# A nanobody against a DUF4352 domain

An aspartate, set where a charged loop gives way to a strand, marks one end of a binding site on a DUF4352 domain-containing protein from unclassified Synechococcaceae. The rest of the site is made of strands that mix polar and aliphatic side chains. The binder is a nanobody, numbered sequentially along its chain. Every structure and outcome here is predicted by computation, and none is measured.

Target, possibly one domain of the protein: MIDVTGDRSDYEILQSQVERLFPSQSCLKLTVRMTNGKFFPINFWADSFRLTLGADTLAPSNALNQIVDANSTQTGEVAFTIPNAPANGSLRIRMGDIEGELTLQIC

Starting nanobody: QVQLVESGGGLVQAGGSLRLSCAASGRTLSNYPMGWFRQAPGKERESVAAIMDGVTIIHYADSVKGRFTISRDNSKNTVYLQMNSLKPEDTAVYYCAASETGLGLRPRLYDYWGQGTQVTVSS

Structure prediction before any mutation:
């Protein structure tokens, strides 16, 4: 969960999985629940997510963009194309001018 | 039926370290997101750290990042919280929790809770 101060907005990770796509590439899929604690609608964008693995920073491979109404919750998928190799990294999630960070270990 | 039992709390001077353990019984917790929460008197219970397997995902509260480390030993069905460079504001009852739903900061996301262990950091 990434806490957005004073309005109870957050992200929750419901599931994470890796699916093999090709001999050299896999898809990291995150099932994410976003709660909008604000009194106005906000966007739930895949583009708010960035995955850093080693020296590389990856944008999501999918085009999630949903409107989340005031005081509502939506679930969506955020996906990344990654190498078929173990990696340590970080996931950064931005909501407005606030940014949260998670550590990931991909085996 | 899942039961969680915390241990390792106590009294420590500022700058000191403690290691909390959360032993689970009843079910194997390897597939369950786990969290450590704390609650000081008169304050709301707040998330300290969380860990999720599959792809291993870890979160720390900003106030403890760099000082606390969450880890998991699935062979012992146990989750740990290593607390270094302790400060008086870390004084609280620490709770271990497990979720059938996901990794998050809200206590209501977590279905199973330990009894808590007291950590007191003196100046």
């Amino acid at each position: 969960m990434i806490d957005v101060t004073g309005d109870r907005s957050d992200y929750e990770i419901l599931q994470s999985q890796v699916e093999r796509l090709f001999p050299s590439q896999s898809c990291l899929k995150l099932t994410v629940r976003m709660t909008n604690g604000k009194f106005f609608p906000i966007n739930f964008w895949a583009d708010s997510f960035r995955l850093t693995l080693g020296a590389d920073t990856l944008a999501p491979s999918n085009a999630l963009n949903q409107i989340v109404d005031a005081n509502s919750t939506q679930t969506g998928e955020v996906a990344f194309t990654i190498p078929n190799a173990p990696a340590n990294g970080s996931l950064r999630i931005r909501m407005g001018d606030i940014e949260g960070e998670l550590t990931l270990q991909i085996c | 039926q899942v039961q969680l039992v915390e241990s390792g709390g106590g009294l420590v001077q500022a700058g000191g370290s403690l290691r909390l353990s959360c032993a689970a019984s009843g079910r194997t917790l390897s597939n369950y997101p786990m969290g450590w929460f704390r609650q000081a008197p008169g304050k709301e219970r707040e998330s300290v750290a969380a860990i999720m397997d599959g792809v291993t995902i870890i979160h720390y509260a900003d106030s403890v990042k760099g000082r606390f480390t969450i880890s998991r030993d699935n062979s012992k069905n146990t989750v740990y919280l290593q607390m270094n460079s302790l400060k008086p504001e870390d004084t609280a009852v620490y709770y271990c929790a497990a979720s059938e739903t996901g990794l998050g900061l809200r206590p209501r996301l977590y279905d199973y809770w330990g009894q808590g262990t007291q950590v007191t950091v003196s100046s």

In the starting model, CDR2 forms backbone hydrogen bonds with target T103 and Q105, while CDR3 forms one with target I13 and reaches toward target D10. Substitutions always refer to the binder. Each design is made from the current lead, the best so far, and compared with it.

## 1. D53H/R106L

D53H/R106L scores far below the starting nanobody and cannot be placed reliably on the target. Binder R106 normally forms a salt bridge with target D10 and a hydrogen bond to the backbone of target R8, neither of which a leucine side chain can supply. Binder D53 only grazes target S16, so the arginine seems the larger loss, though the pair is not separated.

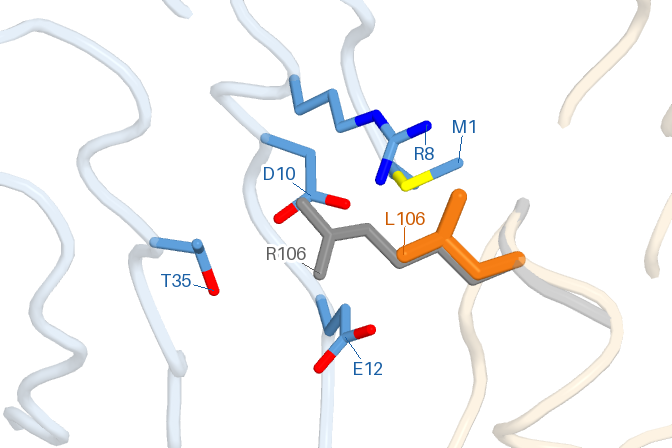
R106L laid onto the earlier pose, with the old side chain gray, the new one orange, and target residues including R8 and D10 blue. Each close-up shows one of several predicted models, with close polar atoms joined by dashes; only those that persist from model to model count as bonds in the text.

## 2. G102A

With G102A, the design scores far below the current lead. Binder G102 lightly brushes target I13 and L14, and the alanine variant has no dependable binding mode. CDR3 may lack room for a methyl group here, or may need a backbone conformation that glycine adopts more easily.

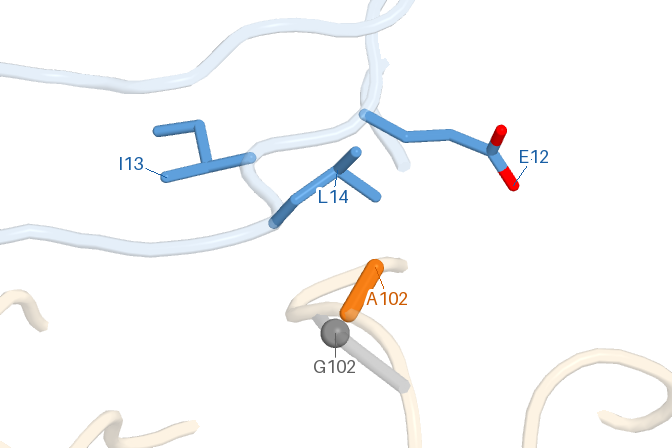
G102A beside target E12, I13 and L14.

## 3. I58Q/R106N

I58Q/R106N also scores far below the lead, and its position is uncertain. Binder I58 bonds to target T103 through its backbone, which glutamine could in principle still do. Asparagine at 106 is polar but short and neutral, and cannot replace the salt bridge to target D10. Either change could contribute.

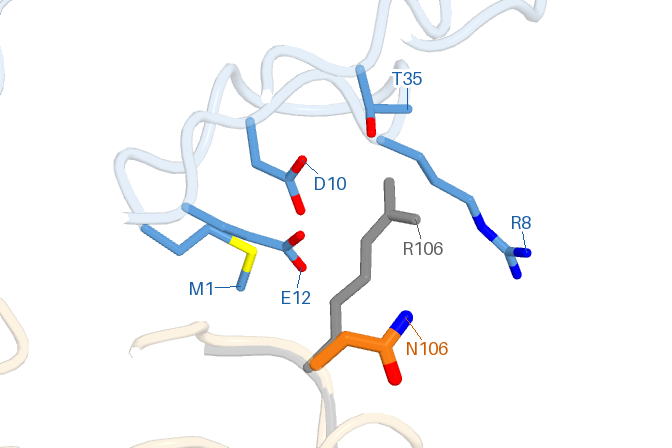
R106N laid onto the earlier pose near target R8, D10 and E12.

## 4. T56N/H59P

The pair T56N/H59P scores far below the lead and yields no trustworthy complex. Binder T56 pairs its backbone with target Q105, and binder H59 rests against target L102. Proline lacks an amide hydrogen and asparagine favors strands less than threonine does, so either might disturb this stretch of CDR2.

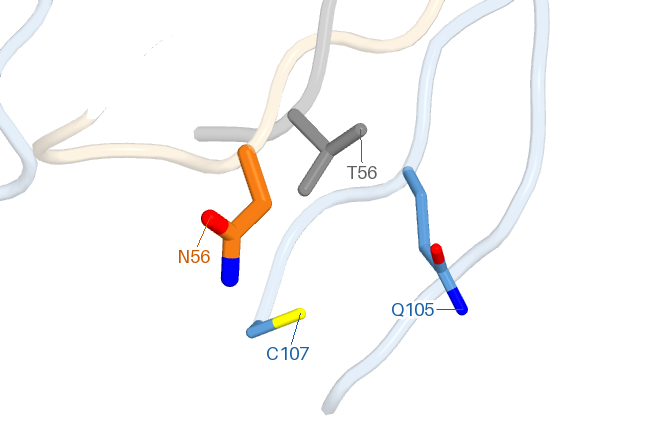
T56N near target Q105 and C107.

## 5. L109I

L109I scores far below the lead, despite merely moving a methyl group. Leucine and isoleucine at this CDR3 position both lie against target E12, so the contacts do not explain the drop.

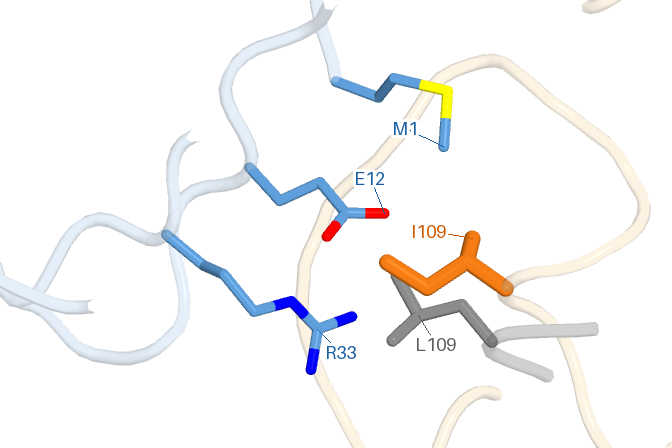
L109I with target M1, E12 and R33.

## 6. H59D

On its own, H59D scores far below the lead, with no settled placement. It exchanges a ring resting on target L102 for a small carboxylate. A negative charge plausibly fits poorly beside that leucine and the acidic target E101.

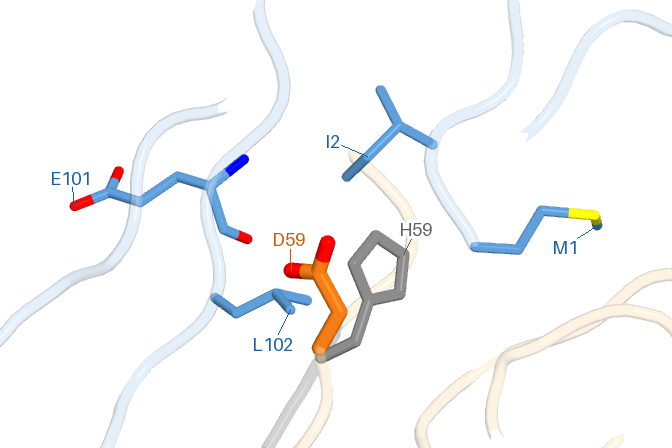
H59D laid onto the earlier pose beside target E101 and L102.

## 7. T56S

T56S leaves the design scoring far below the lead, and the model cannot locate it with confidence. Serine keeps the hydroxyl but drops the methyl group of a residue that leans on target Q105. Reduced packing or a looser backbone may be responsible.

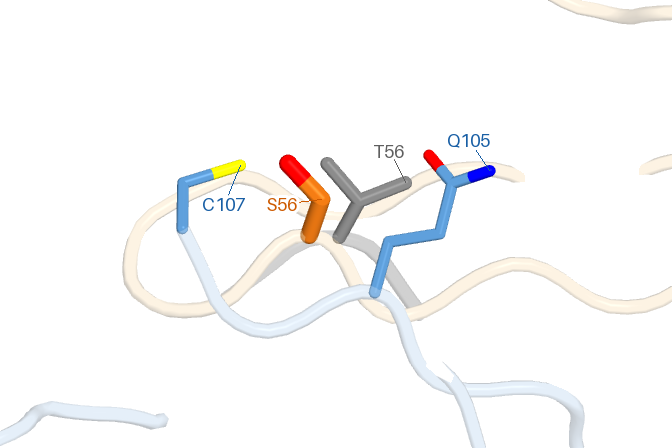
T56S near target Q105 and C107.

## 8. T56K/T101R

T56K/T101R scores below the lead, by less than the earlier designs. Binder K56 keeps both the backbone bond and the packing with target Q105, so threonine is not the only residue able to make them. Binder T101 only skims target L14 and R33, whereas arginine forms a salt bridge with target E12 but brings its charge close to R33. That repulsion may offset the gain, though the lysine could also carry a cost. Binder V55 adds a contact with target Q17.

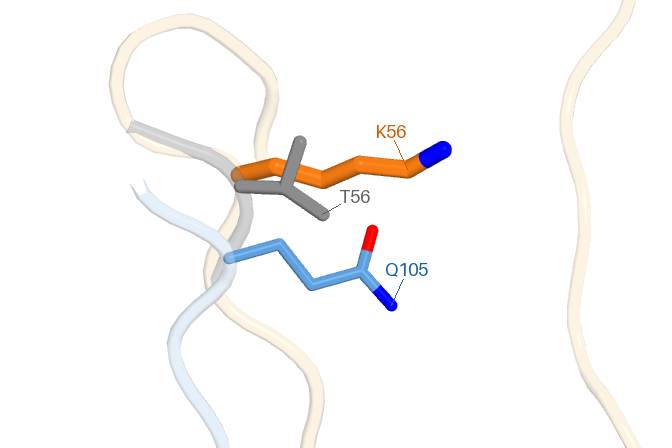
T56K beside target Q105.

## 9. G102S/L103M

G102S/L103M scores far below the lead and has no reliable orientation. Binder L103 makes the backbone bond to target I13, and both changes crowd around this link. Given the result for G102A, losing the glycine may be enough, so methionine cannot be judged separately.

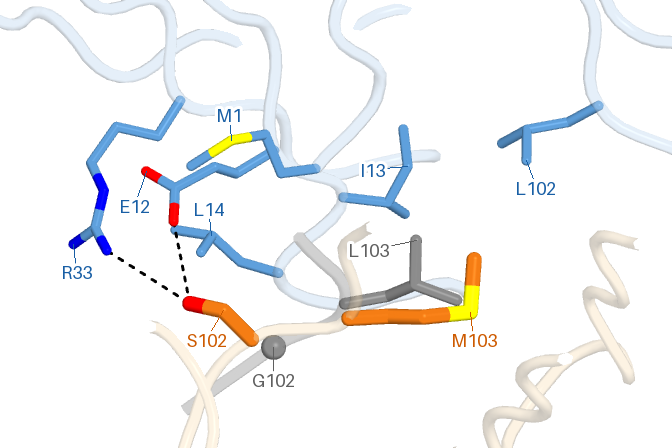
G102S and L103M near target E12, I13 and L14.

## 10. N31D/L109F

N31D/L109F scores above the starting nanobody and becomes the current lead. Binder F109 covers target D10 as well as E12, where leucine reached only E12. Nearby, binder T101 gains a hydrogen bond to E12 and binder R108 a salt bridge to D10, while binder V55 picks up target Q17. The broad ring may help seat CDR3 on this acidic strand. Position 31, in CDR1, has no lasting target contact before or after, but an indirect contribution cannot be excluded.

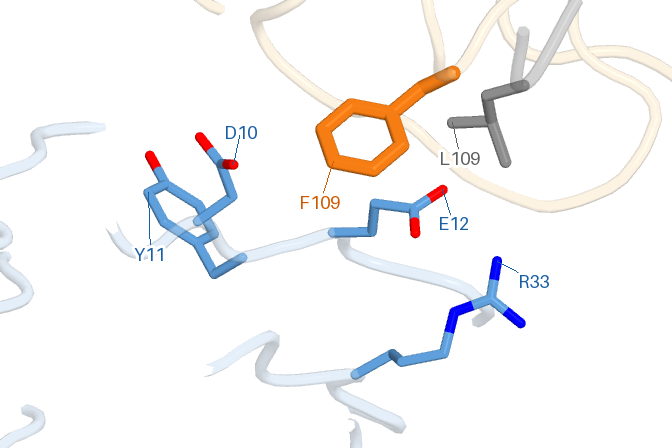
L109F with target D10, Y11, E12 and R33.

## 11. I57T

Made on the new lead, I57T scores far below it, and the complex becomes uncertain. Binder I57 sits against target S16 and L102. Threonine keeps the branching but is smaller and more polar, suggesting that this spot needs nonpolar bulk.

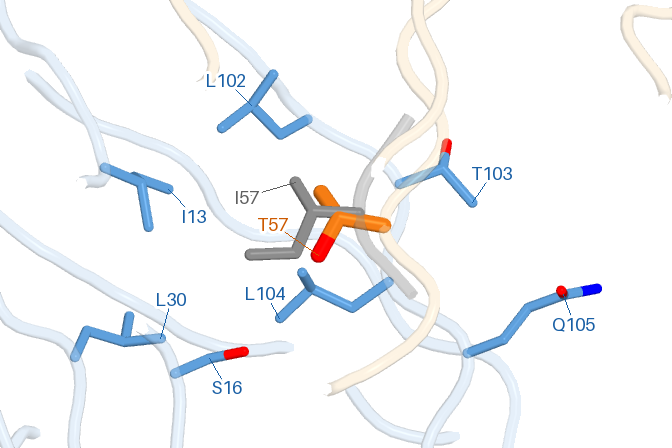
I57T among target S16, L102 and L104.

## 12. V55N/R106N

V55N/R106N scores far below the lead, without a credible docking arrangement. Binder V55 nestles among target S16, Q17, L28, L104 and I106, a largely hydrophobic setting that should suit an amide poorly. Replacing binder R106 removes a like charge from beside target R8, but also the salt bridge to target D10. The two effects cannot be apportioned.

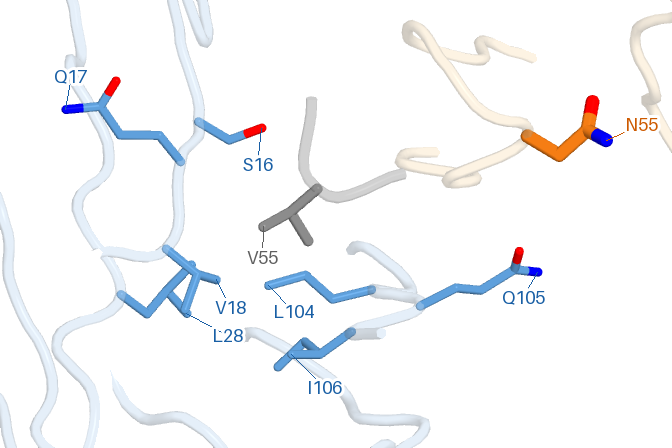
V55N laid onto the earlier pose among target S16, L28, L104 and I106.

## 13. T101W

The single substitution T101W scores far below the lead and leaves the binding mode unresolved. Binder T101 hydrogen-bonds to target E12, and a bulky indole is unlikely to reproduce that geometry. Together with the arginine variant, this hints that a small residue fits best.

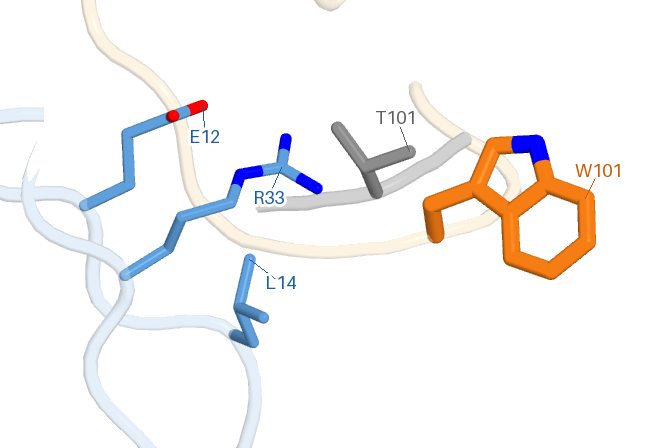
T101W near target E12, L14 and R33.

## 14. H59K/R106Y

With H59K/R106Y, the design scores far below the lead and is not convincingly placed. Lysine removes the binder ring that meets target L102, and tyrosine gives up the charge that pairs with target D10. Every replacement of binder R106 so far has fared badly, though always alongside another substitution.

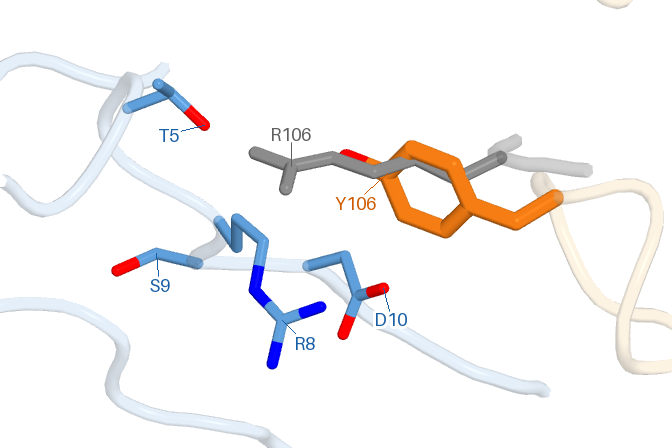
R106Y near target R8, S9 and D10.

## 15. D53E/I58M

D53E/I58M scores above the lead and takes its place. Binder M58 keeps the backbone bond to target T103 and adds side-chain contact with both T103 and Q105, while binder I57 regains target L104. The longer, flexible methionine appears able to lie across the strand. Binder E53, like the aspartate before it, only brushes target S16. The contacts therefore point to methionine, although no design isolates it.

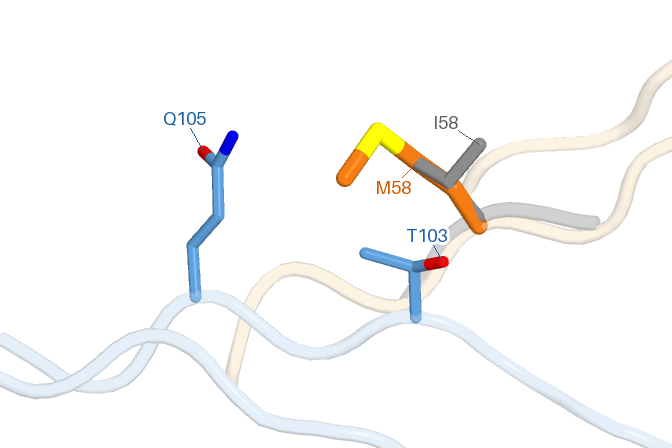
I58M beside target T103 and Q105.

## 16. G54S/L103W

G54S/L103W scores far below the lead, and no dependable complex emerges. Binder G54 has only a glancing contact with target S16, but may help CDR2 turn. Tryptophan adds considerable bulk where CDR3 bonds to target I13. Either could be disruptive.

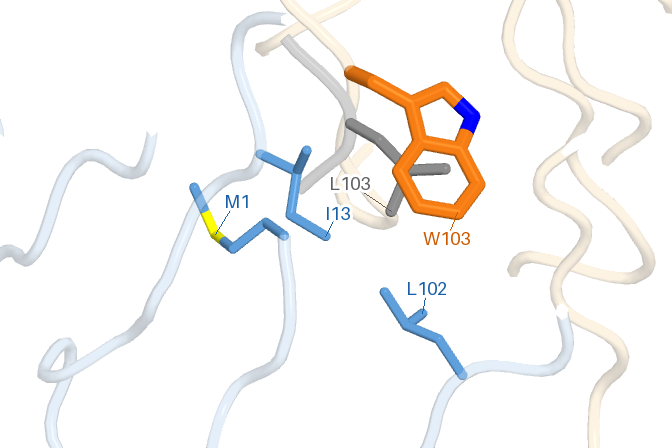
L103W near target M1, I13 and L102.

## 17. L105M

L105M scores above the lead and is carried forward. Both leucine and methionine at this binder position touch target Y11, and the contact between binder I57 and target L104 disappears. Methionine often sits well against aromatic rings, but the contacts alone do not account for the gain.

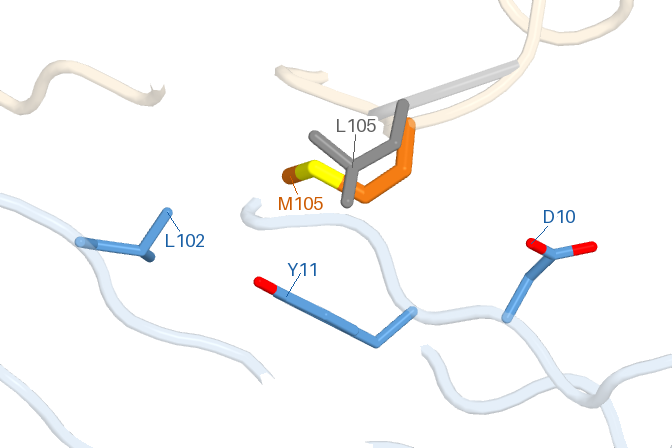
L105M with target D10, Y11 and L102.

## 18. M52L

M52L scores far below the lead. Binder L52 keeps methionine's contact with target I13 and adds target Q15, and binder I57 meets target L104 again. However, binder T56 no longer leans on target Q105, and binder R106 loses a salt bridge to target D7. The branched side chain may shift the nanobody enough to weaken distant contacts.

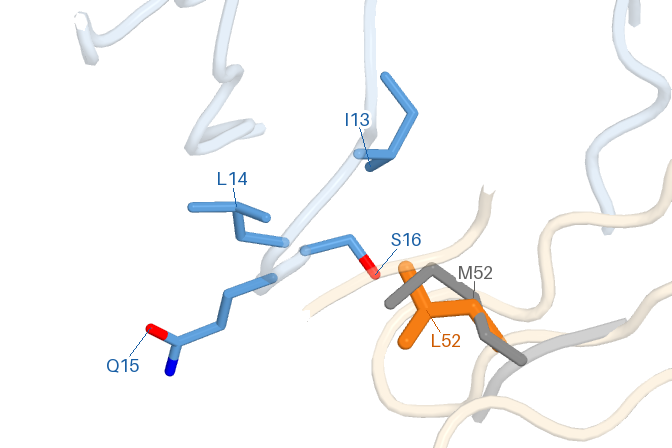
M52L beside target I13, L14, Q15 and S16.

## 19. L103F

L103F scores far below the lead, with its placement in doubt. The backbone bond from binder L103 to target I13 needs no particular side chain, yet this substitution alone unsettles the model. As with tryptophan, a ring may be too bulky near target I13 and L102.

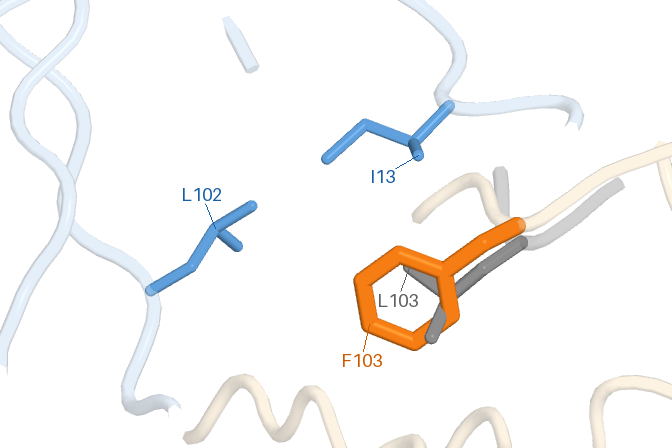
L103F near target I13 and L102.

## What the predictions favor

The best design is design 17, carrying N31D/D53E/I58M/L105M/L109F. It scores far above the starting nanobody, and its interface is predicted with confidence.

Final nanobody: QVQLVESGGGLVQAGGSLRLSCAASGRTLSDYPMGWFRQAPGKERESVAAIMEGVTIMHYADSVKGRFTISRDNSKNTVYLQMNSLKPEDTAVYYCAASETGLGMRPRFYDYWGQGTQVTVSS

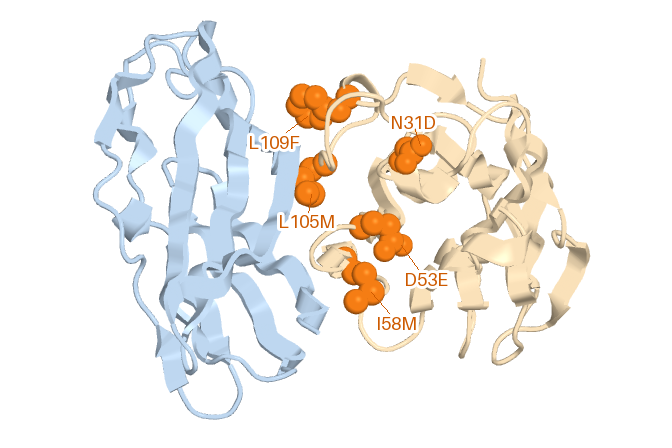
The whole final complex, with the target pale blue, the binder pale orange and side chains that differ from the start as orange spheres.

The predictions favor a binder that holds two strands by their backbones: binder positions 56 and 58 bond to target Q105 and T103, and binder 103 to target I13. Around these bonds, CDR2 does best with nonpolar side chains. V55 fills the patch formed by target L28, L104 and I106, I57 meets target L102, and methionines at 52 and 58 lie on target I13 and on target T103 and Q105, respectively. Binder T56 and H59 are worth keeping, and framework K65 pairs with target E101.

In CDR3, the models favor positive charge facing the acidic end of the site, with R106 reaching target D7 and D10 and R108 also engaging D10. They also favor a small hydrogen-bonding residue at 101 for target E12, glycine at 102, leucine at 103, methionine at 105 against target Y11, and phenylalanine at 109 over target D10 and E12.

The changes to avoid are added bulk at binder positions 101 to 103, polar replacements at 57 and probably 55, an acid at 59, and probably any loss of R106. Chemical similarity is no safeguard, since M52L, T56S and L109I each score far below the design they come from.